Interviewer: How does a small protein hold on to a surface of lysines, arginines and asparagines, side chains that are already comfortable in water?

Designer: Any water it displaces has to be paid for with new interactions. That is the problem at this site on our target, a tRNA nuclease CdiA C-terminal domain-containing protein from Actinomycetes. All the structures and binding effects we discuss are computed, not measured.

Interviewer: The target sequence is: MNSEGSHVQALPESTTPGVRRPDATVDGIPTEFKSLSVGARANTVKNALNSAKGQARTAIIDGRGSGLTEELAQEGLNKFLRHNPNRMDSIRILGDGYDITWP

The starting design, an 89-residue minibinder, is: SEYEELKEDFKESLREGLSPADLLAALAALVEAAKKEGVSVDKVAEFLARNVSEETLEAIREAHKTAPKIENSEIVKEVIEKALKLLRS

Predicted starting complex, target first:
């Protein structure tokens, strides 16, 4: 089966991070899904990624509806990558009006 | 150092009022850095006891019980428990 990670059709609704299992249906690639609560900031993203890195090498962070700006999402991603440059294969951060993919 | 930077990030997360689950994730990262740099569990617990209220530490401990498996979970638990012991002594 070919990878379908870049074409994930529907992501879970925003939910509290840390209480849900990764969605292993992303084309067989173990993927950690985290949802951000209202009021999320750069450290919220960094902390979610720190939690995800223990579960999978691919993470999708759903920040839609959280109020998280693209700048703060990118800042949180950069803070995470500074100390974890080789820990993940793929990170995607969704927000209102933006969709950050790394690398 | 990474440990010193993460201590400052943790204090920032406290000031911003981030959730116990977010603080737990931050603590796990701090413990990982402490382990890599040879910083003892006791020193991390002292940092927590000086900077985190007993109420917040209890909330982080509760989050730890229900969280997905985190890195260094046993060390994180030990650090939390030692910090609570320090605050209660």
């Amino acid at each position: 089966m070919n990878s379908e990670g870049s074409h994930v059709q529907a992501l879970p609704e925003s939910t509290t991070p840390g209480v849900r299992r990764p969605d292993a249906t992303v084309d067989g690639i173990p993927t950690e899904f985290k949802s951000l609560s209202v009021g999320a900031r750069a450290n919220t993203v960094k902390n979610a990624l720190n939690s995800a890195k223990g579960q999978a090498r691919t993470a999708i962070i759903d920040g839609r509806g959280s109020g998280l700006t693209e700048e703060l999402a990118q800042e949180g991603l950069n803070k995470f990558l500074r100390h974890n440059p080789n820990r993940m294969d793929s990170i995607r951060i969704l927000g209102d009006g933006y969709d950050i993919t790394w690398p | 150092s990474e440990y010193e930077e993460l201590k400052e990030d943790f204090k920032e997360s406290l000031r911003e009022g981030l959730s116990p689950a977010d603080l737990l994730a931050a603590l796990a990262a701090l413990v990982e850095a402490a382990k890599k740099e040879g910083v003892s569990v006791d020193k991390v617990a002292e940092f927590l006891a000086r900077n985190v209220s007993e109420e917040t530490l209890e909330a982080i401990r509760e989050a730890h019980k229900t969280a997905p498996k985190i890195e260094n979970s046993e060390i994180v638990k030990e650090v939390i428990e030692k910090a609570l012991k320090l605050l209660r002594s």

Each mutant is compared with the baseline, the best design so far. What is the predicted effect of p.Glu32Val on binding?

Designer: Negative. Glu32, on the binder's second helix, forms salt bridges with target Lys53 and Arg87. Valine is short and uncharged, so it can form neither, which probably explains why the mutant has no reliable docked position.

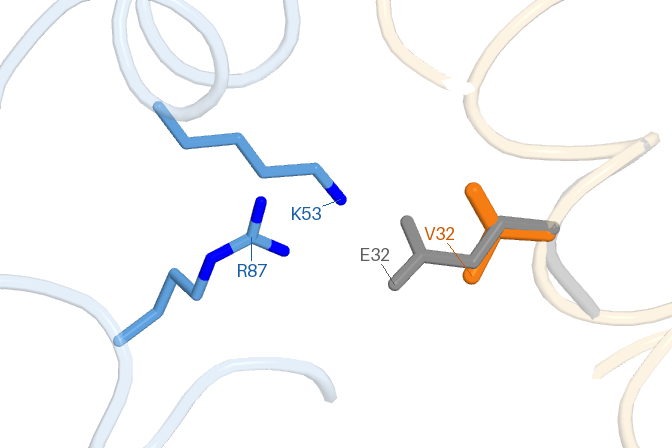
The p.Glu32Val mutant is laid onto the baseline pose, with the old side chain gray, the new one orange, and target Lys53 and Arg87 blue. The close-ups each come from a single predicted structure, whose polar contacts are dashed; only those that persist from model to model count as bonds in the text.

Interviewer: Does p.Glu16Gly outperform the baseline?

Designer: No, it is predicted to underperform badly. Glu16, on the binder's first helix, only grazes target Arg41 and Asn43, yet with glycine the complex becomes uncertain. Those faint contacts hardly explain so large a loss. Removing a negative charge near the arginine may matter, and glycine may also loosen the helix.

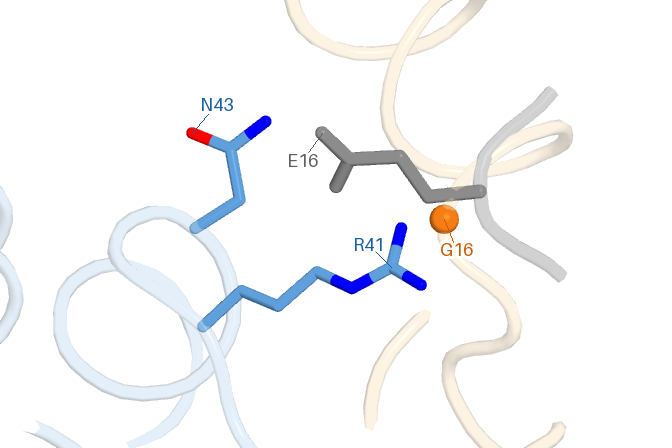
The p.Glu16Gly mutant is overlaid on the baseline pose beside target Arg41 and Asn43.

Interviewer: Would p.Glu12Tyr make binding worse or better?

Designer: Far worse, by prediction. Glu12, on the binder's first helix, pairs with target Lys79, whereas the mutant cannot be placed with confidence. A bulky, neutral ring is presumably a poor replacement for the carboxylate in that salt bridge.

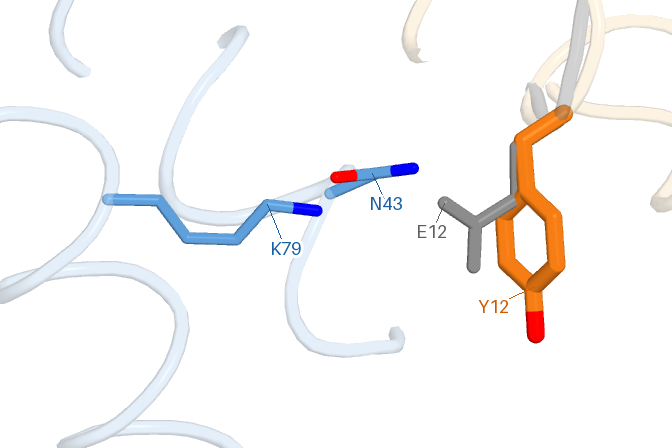
The p.Glu12Tyr mutant is set on the baseline pose near target Asn43 and Lys79.

Interviewer: Does p.Asp9Tyr improve affinity?

Designer: No, computed affinity drops sharply. Asp9, also on the binder's first helix, rests against target Lys46 and forms a salt bridge with Lys79. With tyrosine, no convincing arrangement emerges. Either the lost charge or the added bulk could be responsible.

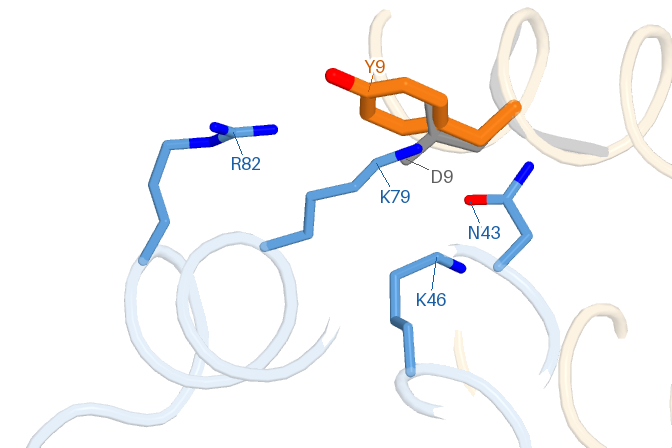
The p.Asp9Tyr mutant is superimposed on the baseline pose among target Asn43, Lys46, Lys79 and Arg82.

Interviewer: Is p.Asp9Thr worth synthesizing for tighter binding?

Designer: Probably not; predicted binding looks about unchanged. Threonine still lies against target Lys46 and now hydrogen-bonds to it, but the bridge to Lys79 is gone. The binder shifts, so that its Glu5 pairs with target Lys46 and its Ala26 meets target Asn47, while its Glu2 leaves target His83 and its Glu71 loses target Arg87.

These exchanges seem to cancel, and Asp9 stays. Since a small neutral residue is tolerated, tyrosine's trouble is more likely its size.

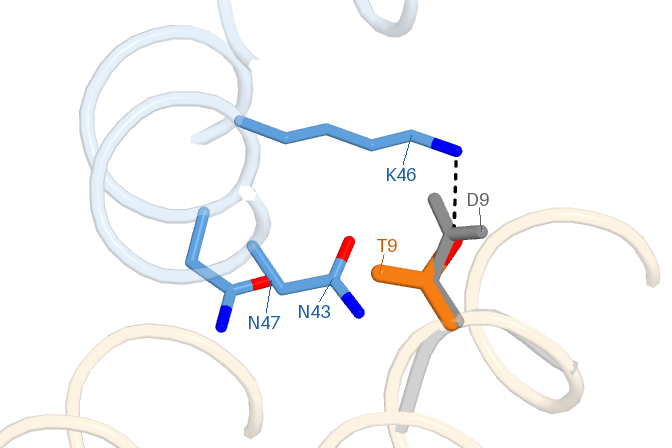
For p.Asp9Thr, the old binder is laid onto the new pose beside target Asn43, Lys46 and Asn47.

Interviewer: Does p.Glu71Pro give the target a stronger partner?

Designer: No, a weaker one is predicted. From a binder loop, Glu71 touches target Gly54 and forms a salt bridge with Arg87. The mutant's placement is uncertain. Proline both removes the charge and restricts the backbone, and either could hurt.

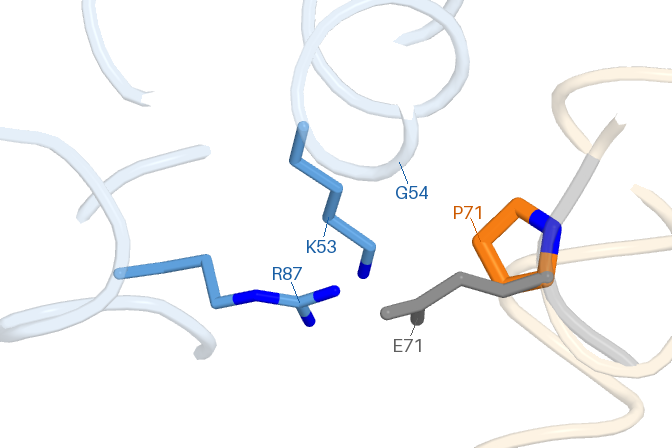
The p.Glu71Pro mutant is overlaid on the baseline pose near target Lys53, Gly54 and Arg87.

Interviewer: What does p.Glu16Arg do to binding?

Designer: The computed effect is strongly negative. Binder Glu16 sits just within reach of target Arg41 and Asn43, and with arginine there is no dependable model of the complex. Like charges may repel, but as glycine also fares badly, the common cause may be the missing acid.

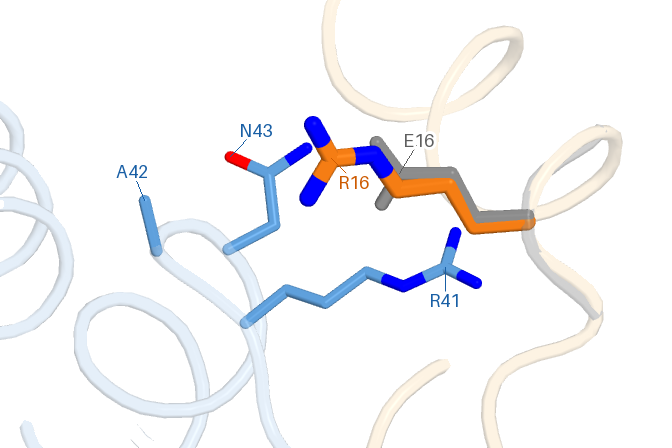
The p.Glu16Arg mutant is set on the baseline pose beside target Arg41, Ala42 and Asn43.

Interviewer: Does p.Glu16Asp bind better than the baseline?

Designer: No, they are predicted to perform alike. Where glutamate only brushes the target, aspartate lies against target Arg41 and forms a salt bridge. The closer contact brings no clear gain, suggesting that charge matters more here than side-chain length. The starting design remains the baseline.

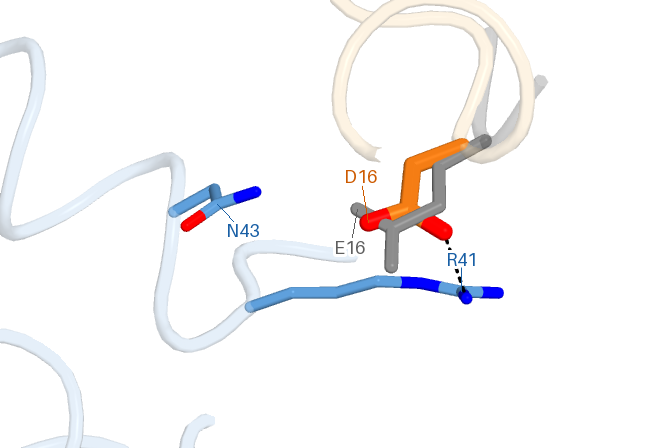
The p.Glu16Asp substitution is shown with target Arg41 and Asn43.

Interviewer: Would p.Ser13Asp make the binder worse or better?

Designer: Far better, according to the prediction. Ser13, on the binder's first helix, scarcely reaches target Asn43 and Asn47. Aspartate hydrogen-bonds to both and forms a salt bridge with target Lys46, although binder Asp9 stops resting against that lysine.

A carboxylate can accept hydrogen bonds from amides while pairing with a positive charge, which probably makes it a good match for this cluster. This mutant becomes the baseline.

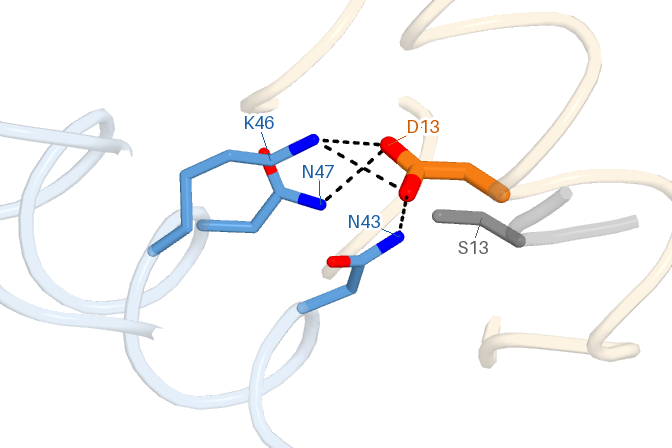
The p.Ser13Asp substitution is shown with target Asn43, Lys46 and Asn47.

Interviewer: On that baseline, does p.Leu6Ala improve affinity?

Designer: No, predicted affinity falls steeply. Leu6, on the binder's first helix, leans on target His83, while alanine keeps no lasting contact. Leucine's longer nonpolar side chain seems to be needed to reach the ring.

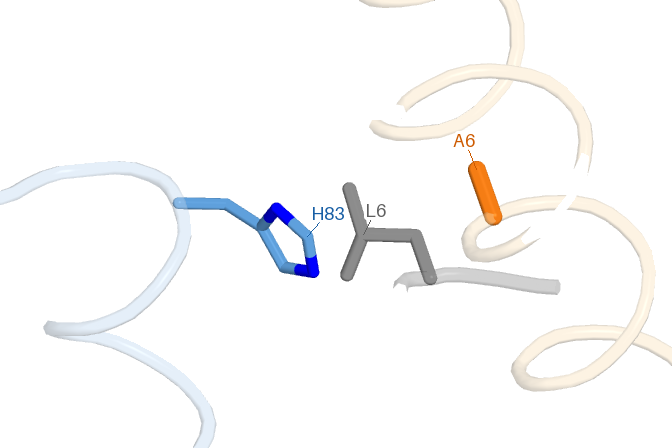
The p.Leu6Ala substitution is shown beside target His83.

Interviewer: If I want tighter binding, is p.Ala21Lys worth making?

Designer: No, it is expected to bind much worse. Neither residue at this position on the binder's second helix touches the target consistently, so contacts don't explain the result. Adding positive charge near a positive surface is one possible cause.

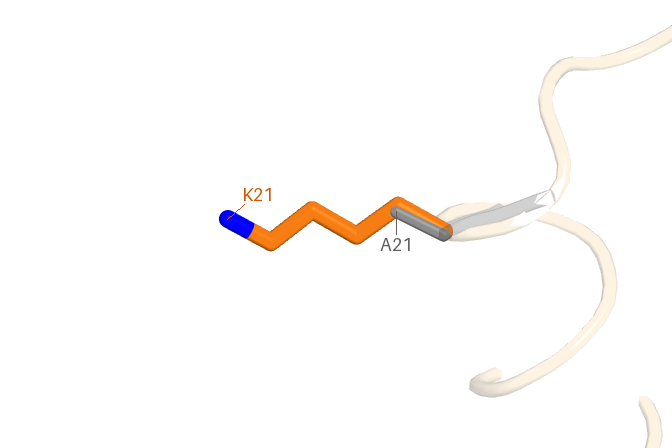
For p.Ala21Lys, the old binder is laid onto the new pose, with no target residue close enough to draw.

Interviewer: With Asp13 now in the binder, does p.Glu32Val make a stronger partner?

Designer: No, again a weaker one in the prediction. The salt bridges to target Lys53 and Arg87 disappear, and valine finds no stable contact in their place. The acid appears useful with or without binder Asp13.

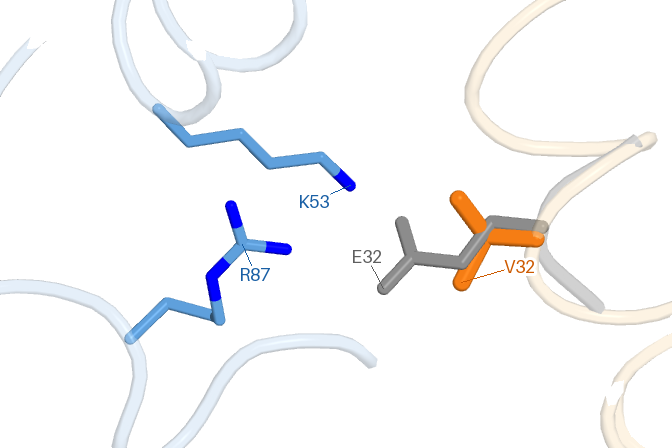
The p.Glu32Val substitution is shown with target Lys53 and Arg87.

Interviewer: What is the effect of p.Asp13His?

Designer: Strongly negative, as modelled. The binder gives up the carboxylate linking target Asn43, Lys46 and Asn47, and no longer docks convincingly. Histidine can form hydrogen bonds, as serine can, but neither carries the negative charge this spot seems to favor.

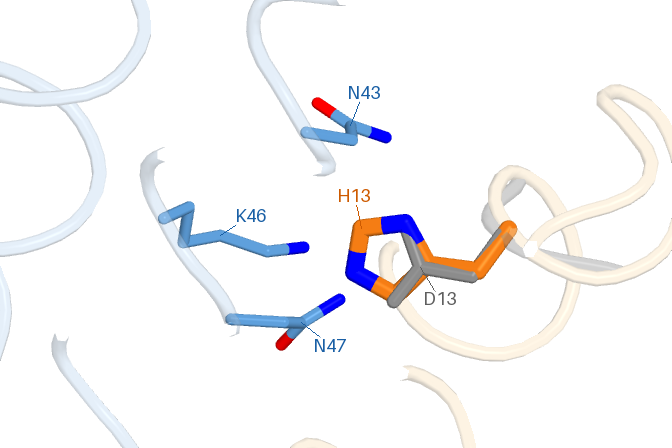
The p.Asp13His mutant is superimposed on the baseline pose beside target Asn43, Lys46 and Asn47.

Interviewer: Does p.Leu18Ala outperform the baseline?

Designer: No, their computed binding is similar. Leu18, in the loop between the binder's first two helices, touches target Asn43, and alanine loses that contact. Binder Ala25 also parts from target Asn50. Perhaps in compensation, binder Asp9 gains salt bridges to target Lys46 and Lys79, and binder Asp13 settles against target Asn43. Leucine stays, though it looks dispensable.

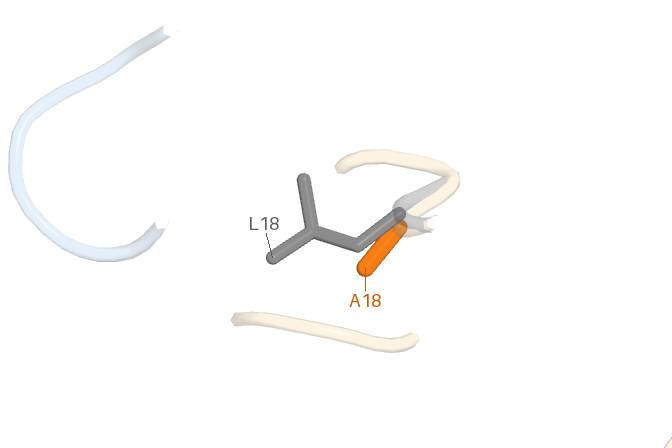
For p.Leu18Ala, the old binder is overlaid on the new pose, with no target residue near enough to draw.

Interviewer: Would binding be worse or better with p.Asp22Phe?

Designer: The prediction is far worse. Asp22, on the binder's second helix, sits against target Asn47. Phenylalanine spreads across target Thr44, Asn47 and Ala48, so a wider contact is not enough. The ring may cover polar groups without satisfying them, and it also removes a negative charge.

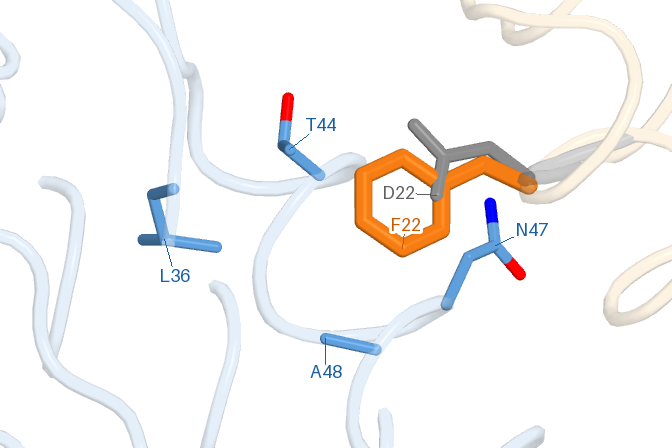
For p.Asp22Phe, the old binder is laid onto the new pose near target Leu36, Thr44, Asn47 and Ala48.

Interviewer: Does p.Glu16Gln raise affinity?

Designer: No, modelled affinity drops a long way. In this baseline, binder Glu16 contacts target Arg41 and Asn43, with a salt bridge to the arginine. Glutamine still touches Arg41 but offers a hydrogen bond instead. Binder Glu12 loses its bridge to target Lys79 and binder Leu18 leaves target Asn43, though binder Asp9 gains a bridge to target Lys46.

Glutamine is nearly glutamate's shape without the charge. Together with the glycine, arginine and aspartate mutants, it points to a need for an acid here.

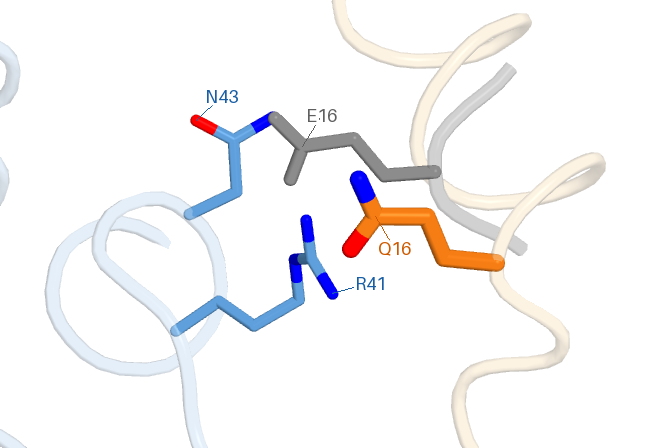
The p.Glu16Gln substitution is shown with target Arg41 and Asn43.

Interviewer: Does p.Leu18Glu give the target a stronger partner than the baseline?

Designer: Yes, a stronger one is predicted. Glutamate keeps leucine's contact with target Asn43, reaches Thr44, and hydrogen-bonds to Thr44 and Asn47. Binder Asp9 also comes against target Lys46 and forms a salt bridge. Since alanine makes little difference here, the gain probably comes from the new polar interactions rather than from removing leucine. This substitution is kept.

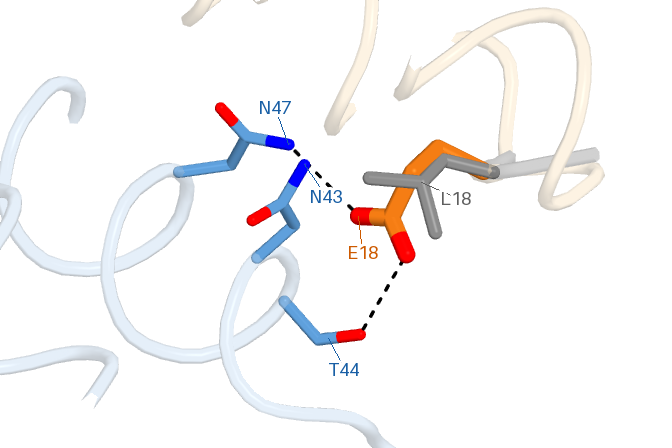
The p.Leu18Glu substitution is shown with target Asn43, Thr44 and Asn47.

Interviewer: Which design is best overall?

Designer: The one carrying p.Ser13Asp+p.Leu18Glu. It is predicted to bind far better than the starting design, and its interface is modelled with confidence. Its sequence is: SEYEELKEDFKEDLREGESPADLLAALAALVEAAKKEGVSVDKVAEFLARNVSEETLEAIREAHKTAPKIENSEIVKEVIEKALKLLRS

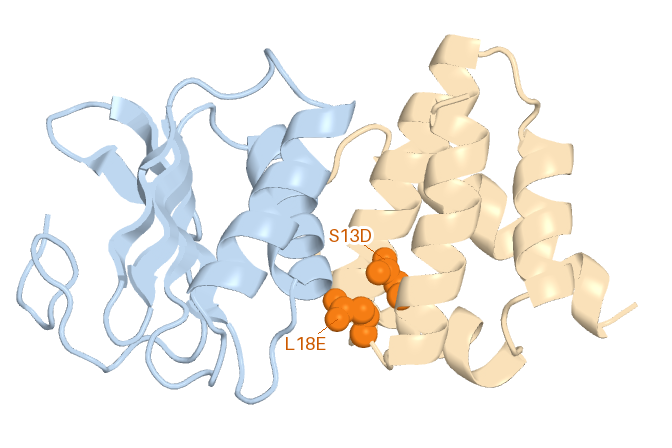
The final complex is shown with the target pale blue, the binder pale orange, and the side chains of p.Ser13Asp+p.Leu18Glu as orange spheres.

Interviewer: What does this target want from a binder?

Designer: The predictions favor well-placed acids. Binder Asp13 joins target Asn43, Lys46 and Asn47, and binder Glu18 extends that network to target Thr44. Binder position 16 takes either glutamate or aspartate, facing target Arg41. Binder Glu12 pairs with target Lys79, binder Glu32 with target Lys53 and Arg87, and binder Glu71 with that same arginine.

They also favor leucine over alanine at binder position 6, against target His83. Binder Glu2 and Glu5 contact that histidine too, though no mutant tests them. Binder position 9 appears to want something small and polar, such as aspartate or threonine.

The computed results argue against aromatic rings at binder positions 9, 12, 13 and 22, against positive charge at 16 or 21, and against replacing the acid at 16 even with a neutral residue of similar shape.